Residue Changes in a Nanobody Directed at a Bacterial DUF3800 Domain-Containing Protein

The target was a DUF3800 domain-containing protein from Bacteria, and the binder was a nanobody of 118 residues; both chains were numbered sequentially from their first residue.

Target sequence: MHAFNVYIDESGDEGFQFRDNNRGSSRWFVLSAAITRTDTDLETVKLVDRVRTQLGKPARADLHFRKLNHGQRLPYLAEISGAPLRTVSVLVHKPSLQSDAYSEKGLLYNYATRLLLERVSWLCRDARRDAQHKAKLIFSNRSNMSYTELCAYLARLQQRRDVRIDWSAVDCQNVAIFEHSKRMGLQIADAVASAVWSGVNPNGYGFTEPRYAEMLRRTMYRHKGARFGYGLKVLPAEIIANNPPPGADWLQGADWA

Starting nanobody sequence: QVQLQESGGGLVQAGGSLRLSCAASGTTFSLDLMGWYRQAPGKERELVAGILDDGYAGYADSVKSRFTISRDNAKNTVYLQMNSLKPEDTAVYYCAAVDAESSSRQYWGQGTQVTVSS

Everything said here about structure and binding was computed, not measured in a laboratory, and whether any of these designs really binds is unknown.

The site on the target was built mainly from helices, with Leu97, Ala101, Tyr102, Leu107, Asn110, Tyr111, Arg114, Tyr153 and Leu157 among the helical residues. Loops at Gln98–Asp100, Glu104–Gly106, Arg160 and Pro236–Glu238 bordered it. It therefore offered greasy and aromatic surface beside positive charge. In the starting model, the binder's Leu33 and Leu52 lay against the greasy part, Asp53 and Asp54 formed salt bridges with target Arg114, and Tyr56 sat among Gly106, Leu107, Asn110 and Tyr153. From CDR3, binder Glu101 paired with target Lys233. Each round below was compared with the current lead, at first the starting design.

The first round combined Gly58→Gln in CDR2 with Ser102→Val in CDR3, and the pair ranked lower than the current lead. Gly58 had only grazed target Glu104 and Leu107, while Ser102 had no lasting contact. The model gave no trustworthy pose for the variant, so its new contacts are unknown. The much larger Gln58 may have been crowded, but the two changes were not separated.

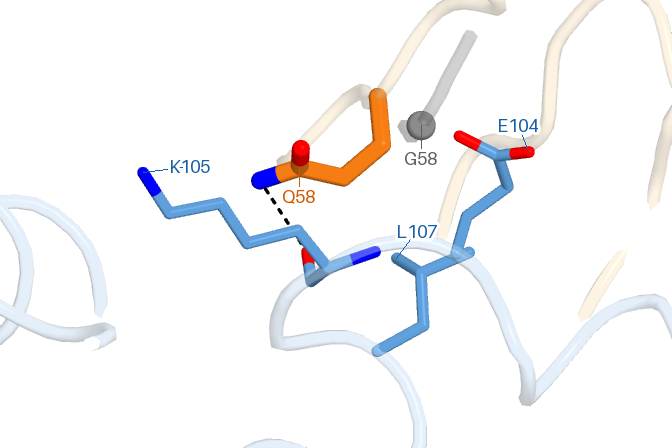
Close-up of Gly58→Gln near target Glu104, Lys105 and Leu107, with the old side chain in gray, the new one in orange and the target's residues in blue. Each close-up shows one of several predicted models, with close polar atoms joined by dashes; some don't hold up in repeat predictions, and the text doesn't count them.

In round two, Asp32→Phe and Leu33→Ile, both in CDR1, were together predicted to bind worse. Asp32 had hydrogen-bonded to target Tyr111 and rested against it, and Leu33 had covered Ala101 and Tyr102. No reliable pose showed what replaced these contacts. Phe32 has no polar group with which to keep the hydrogen bond, a likely but unisolated cost.

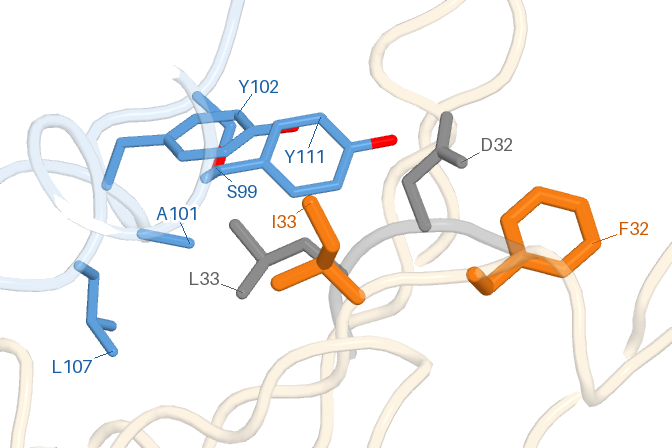
Close-up of Leu33→Ile and Asp32→Phe with target Ser99, Ala101, Tyr102, Leu107 and Tyr111.

Round three joined Gly55→Tyr to Tyr56→Gln in CDR2, and by the model this version was less likely to bind. Gly55 had lightly touched target Arg156. Tyr56 had done much more: its side chain hydrogen-bonded to Asn110 and to the backbone of Lys105, and its ring lay against Gly106, Leu107, Asn110 and Tyr153. Gln56 is polar but has no ring, which may have cost packing; the new arrangement could not be placed with confidence.

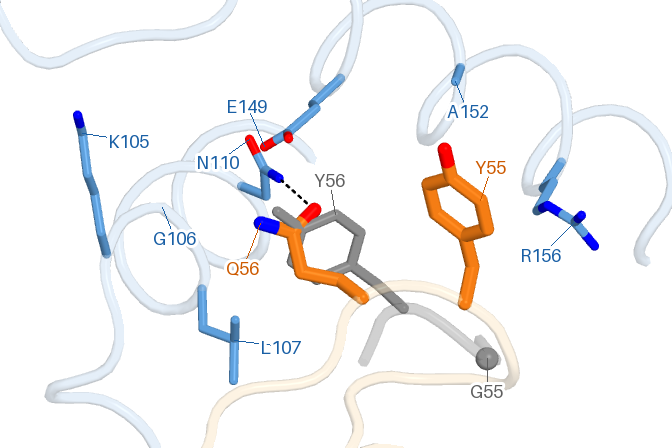
Close-up of Tyr56→Gln and Gly55→Tyr with target Lys105, Gly106, Leu107, Asn110, Glu149, Ala152 and Arg156.

A single change, Ser102→Gly in CDR3, made up round four, and it was expected to hurt binding. Ser102 had made no steady contact with the target, and no dependable pose was available for Gly102. The contacts therefore do not explain the result.

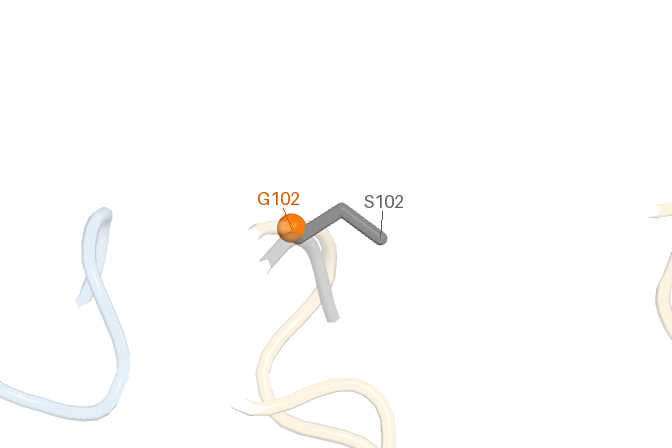
Close-up of Ser102→Gly, with no target residue close enough to be drawn.

Round five made four changes, Asp32→Glu, Leu52→Ile, Asp53→Met and Ala100→Ile, and the set ranked below the current lead. Asp32 had bonded to target Tyr111, Leu52 had covered Leu107 and Tyr111, and Ala100 had rested on Leu235. Asp53 had paired with Arg114, while its backbone hydrogen-bonded to Arg160. Met53 carries no charge to pair with Arg114, which may have contributed. With no reliable pose, the effects of the four cannot be told apart.

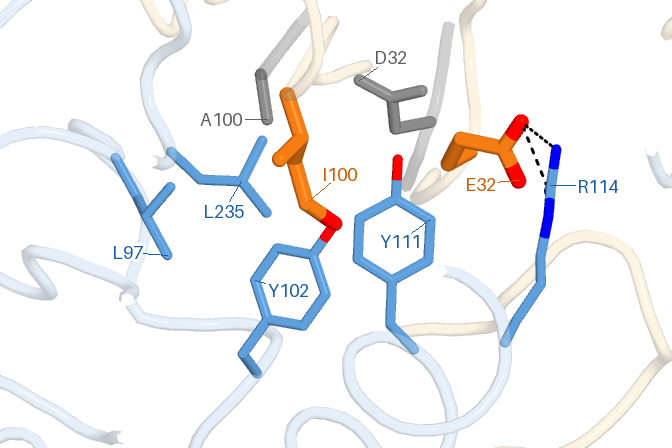
Close-up of Ala100→Ile and Asp32→Glu with target Leu97, Tyr102, Tyr111, Arg114 and Leu235.

Leu33→Thr, tested alone in round six, was predicted to bind worse. Leu33 had covered target Ala101 and Tyr102, and the replacement's contacts were not resolved with confidence. Threonine's polar hydroxyl probably suited this greasy surface less well than an all-hydrocarbon side chain.

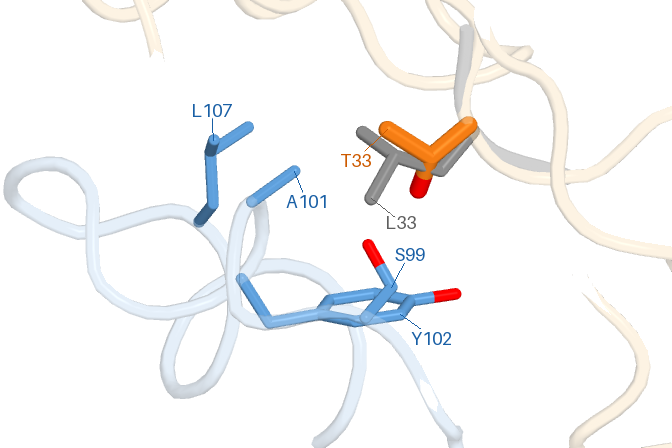
Close-up of Leu33→Thr, laid onto the earlier design's pose, with target Ser99, Ala101, Tyr102 and Leu107.

Round seven brought together Leu33→Ile, Tyr56→Trp, Gly58→Ser and Ser104→Thr, a combination that ranked lower. Leu33 and Tyr56 had held the contacts already described, and Gly58 had only brushed Glu104 and Leu107. The side chain of Ser104 had hydrogen-bonded to the backbone of target Ser96 and Leu97, and the residue had also touched Pro236. Trp56 kept an aromatic character but was larger than tyrosine, so a poor fit is possible. The pose was too uncertain to test that idea or to divide the blame.

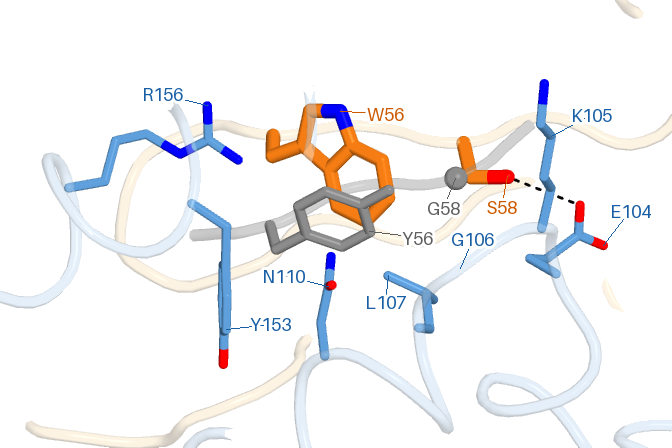
Close-up of Tyr56→Trp and Gly58→Ser with target Glu104, Lys105, Gly106, Leu107, Asn110, Tyr153 and Arg156.

In round eight, Leu33→Val alone was more likely to bind, by the model, and Val33 was carried forward. Like Leu33, it covered target Ala101 and Tyr102, while the binder's unchanged Leu52 newly reached Tyr102. Valine is smaller but still greasy, so it may have fitted this patch without giving up its character.

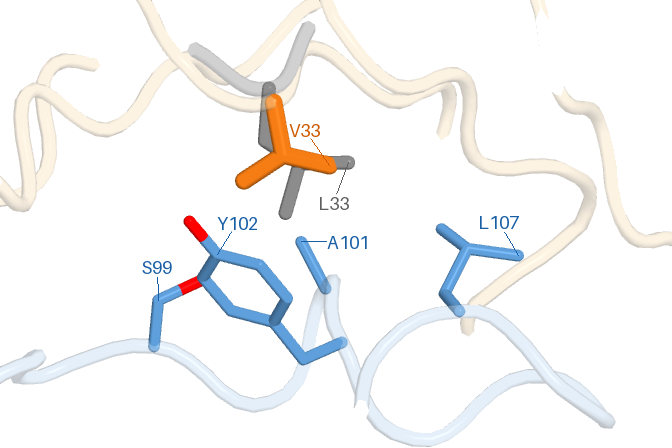
Close-up of Leu33→Val with target Ser99, Ala101, Tyr102 and Leu107.

Round nine applied Leu52→Pro, Asp53→Glu, Glu101→Ser and Arg105→His to the new lead, and the result ranked far lower. Before the changes, Leu52 had covered Tyr102, Leu107 and Tyr111, and Asp53 had paired with Arg114. Glu101 had formed a salt bridge with Lys233 and a backbone-to-backbone hydrogen bond with Ala237; Arg105 had only skimmed Gln98. Ser101 could not replace the lost negative charge, one plausible cost among several. No pose was firm enough to show more.

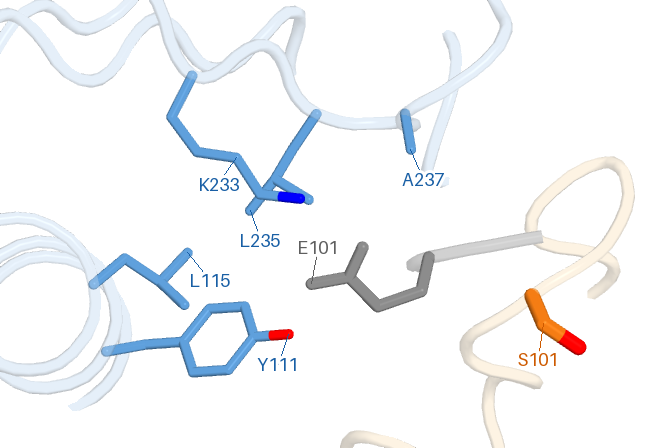
Close-up of Glu101→Ser, laid onto the earlier design's pose, with target Tyr111, Leu115, Lys233, Leu235 and Ala237.

Arg105→Leu, the only change in round ten, was expected to hurt. Arg105 had made just a glancing contact with target Gln98, and Leu105 had no dependable pose. So slight a contact does not account for the drop.

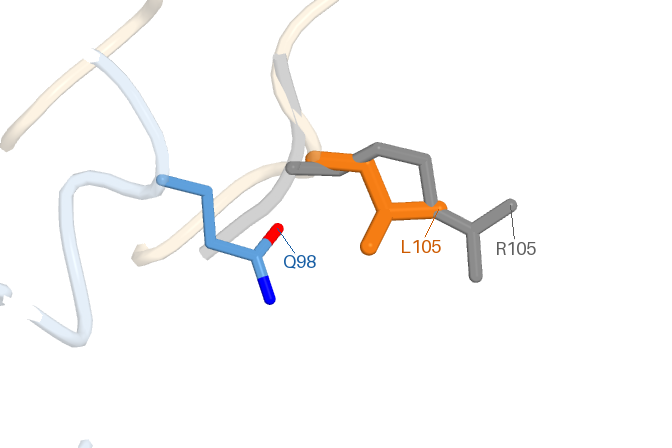
Close-up of Arg105→Leu with target Gln98.

Round eleven tested Asp32→Phe by itself, and it was predicted to bind far worse. Asp32 had both hydrogen-bonded to target Tyr111 and rested against it. Although phenylalanine can pack against an aromatic ring, it cannot supply that hydrogen bond, which probably mattered here. Its actual placement remained uncertain.

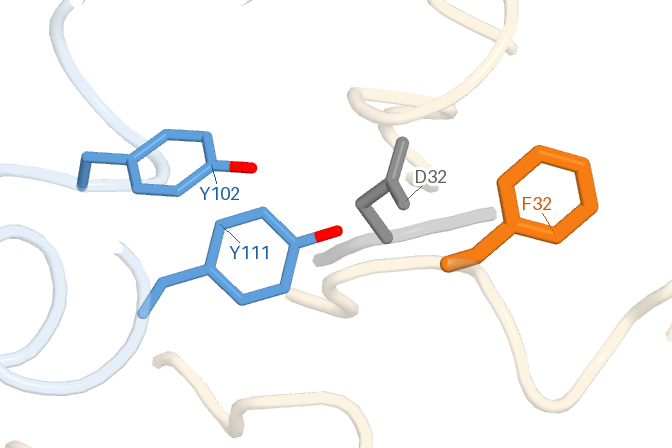
Close-up of Asp32→Phe with target Tyr102 and Tyr111.

In round twelve, Tyr56→Phe and Tyr59→Thr were made together, and the pair ranked higher and became the current lead. Phe56 kept the packing on target Gly106, Leu107, Asn110 and Tyr153. In the lead's pose just before this round, Tyr56 no longer showed its earlier hydrogen bonds, so losing the hydroxyl may have cost little. Residue 59 merely grazed Glu104 before and after. Elsewhere, Ser103 gained a hydrogen bond to Glu238, and the side chain of Gln106 gained one to the backbone of Gln98. The gain cannot be assigned to either change alone.

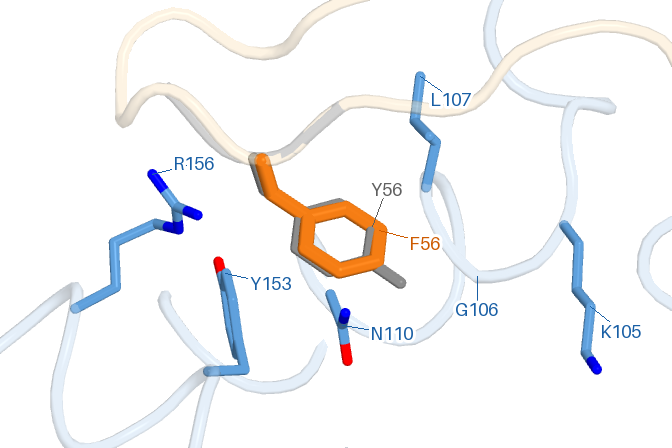
Close-up of Tyr56→Phe with target Lys105, Gly106, Leu107, Asn110, Tyr153 and Arg156.

Round thirteen made Gly50→Phe, Gly55→Gln, Ala57→Trp and Glu101→Tyr, and the combination was far less likely to bind, by the model. Gly50 and Ala57 had been only lightly in contact with the target, the backbone of Gly55 had hydrogen-bonded to Arg156, and Glu101 had paired with Lys233. Several small residues had become bulky at once, so crowding is a reasonable suspicion. No trustworthy pose confirmed it.

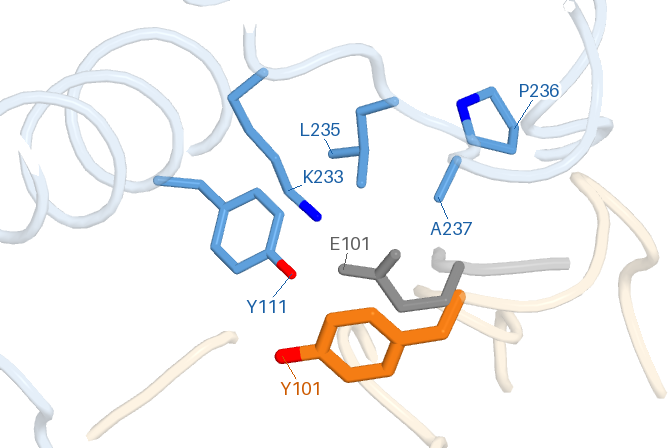
Close-up of Glu101→Tyr, laid onto the earlier design's pose, with target Tyr111, Lys233, Leu235, Pro236 and Ala237.

Gly50→Ala, alone in round fourteen, was expected to help and was carried forward. Gly50 had only brushed target Glu104 and Leu107, whereas Ala50 rested on Ala101. Its small methyl group may have added greasy contact without much bulk. The prediction improved even though Leu52 lost its contact with Tyr102, and Ser103 and Gln106 lost the hydrogen bonds gained in round twelve.

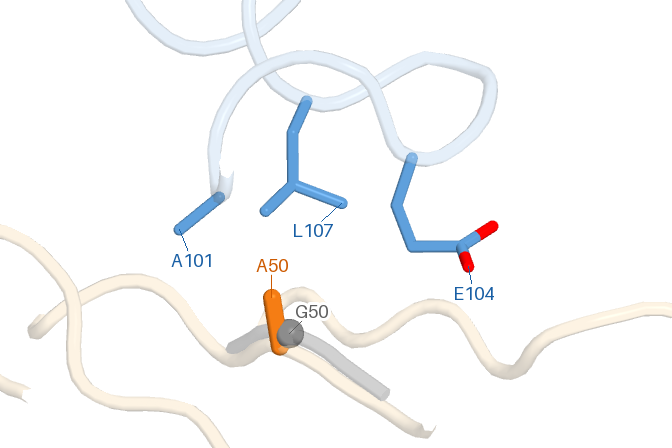
Close-up of Gly50→Ala with target Ala101, Glu104 and Leu107.

Round fifteen combined Val33→Leu, Gly55→Tyr, Phe56→Leu and Glu101→Gly, and it ranked far below the current lead. This time the contacts were visible. Leu33 still covered Ala101 and Tyr102, and Tyr55 gained packing on Ala152, Tyr153 and Arg156. Leu56 kept Asn110 and Tyr153 and added Glu149, but lost Gly106 and Leu107. Gly101 no longer reached Lys233. Asp32 and Asp53 even gained salt bridges, with Arg114 and Arg160 respectively. The contacts do not settle which change did the damage, and they show that new contacts alone need not improve a prediction.

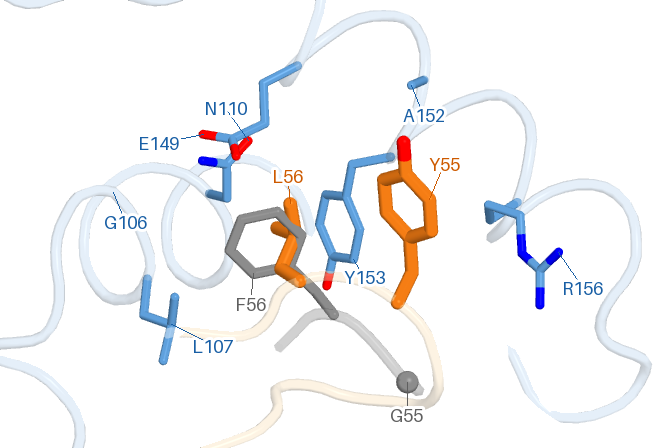
Close-up of Phe56→Leu and Gly55→Tyr with target Gly106, Leu107, Asn110, Glu149, Ala152, Tyr153 and Arg156.

With Asp32→Asn, the sole change in round sixteen, the design ranked about level with the current lead, which stayed in place. Asn32 kept both the hydrogen bond to target Tyr111 and the packing against it. This suggests that polarity mattered more than negative charge at position 32.

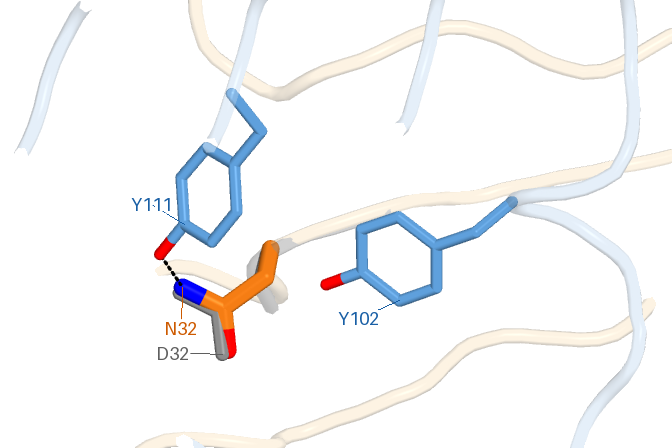
Close-up of Asp32→Asn with target Tyr102 and Tyr111.

Round seventeen set Asp32→Asn beside Val33→Leu, Asp99→Arg and Ala100→Leu, and together they were predicted to bind better, so all four were carried forward. Asn32 hydrogen-bonded to both Tyr102 and Tyr111, and Leu33 held the same two neighbors as Val33. Residue 99 had no steady contact either way. Ala100 had made only a backbone hydrogen bond to Ala237, whereas Leu100 covered Leu97, Tyr111 and Pro236; this added greasy contact may have helped. The backbone of Ser102 now bonded to Ala237 and Glu238, but Glu101 lost its salt bridge with Lys233. No single change can claim the gain.

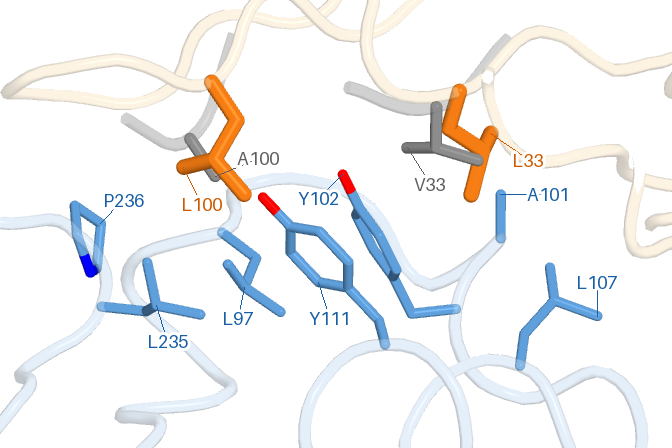
Close-up of Ala100→Leu and Val33→Leu with target Leu97, Ala101, Tyr102, Leu107, Tyr111, Leu235 and Pro236.

The design from round seventeen was the best of the run and ranked far higher than the starting one.

Final nanobody sequence: QVQLQESGGGLVQAGGSLRLSCAASGTTFSLNLMGWYRQAPGKERELVAAILDDGFAGTADSVKSRFTISRDNAKNTVYLQMNSLKPEDTAVYYCAAVRLESSSRQYWGQGTQVTVSS

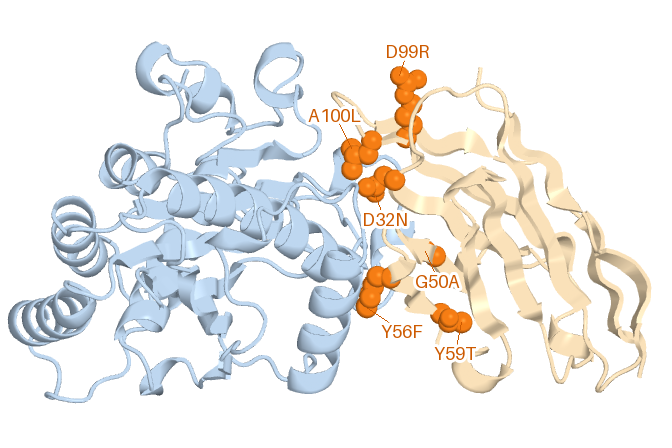
The whole final complex, with the target in pale blue, the binder in pale orange and the side chains that differ from the start as orange spheres.

Taken together, the predictions favored a binder that set greasy side chains on the target's helices and framed them with well-placed polar groups. Position 32 called for a small polar residue able to bond to Tyr111: Asp and Asn served, while Phe alone was strongly disfavored. Position 33 favored Leu or Val against Ala101 and Tyr102, with the choice depending on its surroundings; Thr was disfavored. Position 50 favored Ala over Gly, and the bulky Phe appeared only in a failed combination. At position 56, Phe kept the key packing, while Gln, Trp and Leu all fell within losing sets, which leaves their own effects open. Leu100 was promising, though never tested alone.

Asp53 and Asp54 faced Arg114 in the final model. Keeping them is sensible on grounds of charge, although Asp53 was changed only in combinations and Asp54 never was. Glu101 is less clear: replacing it always coincided with a large loss, yet the final design did without its salt bridge. Arg105 and Ser102 were best left alone, since Leu105 and Gly102 each ranked lower despite the scant contacts of the original residues. Bulk at Gly55 or Gly58 found no support, but neither was tested alone.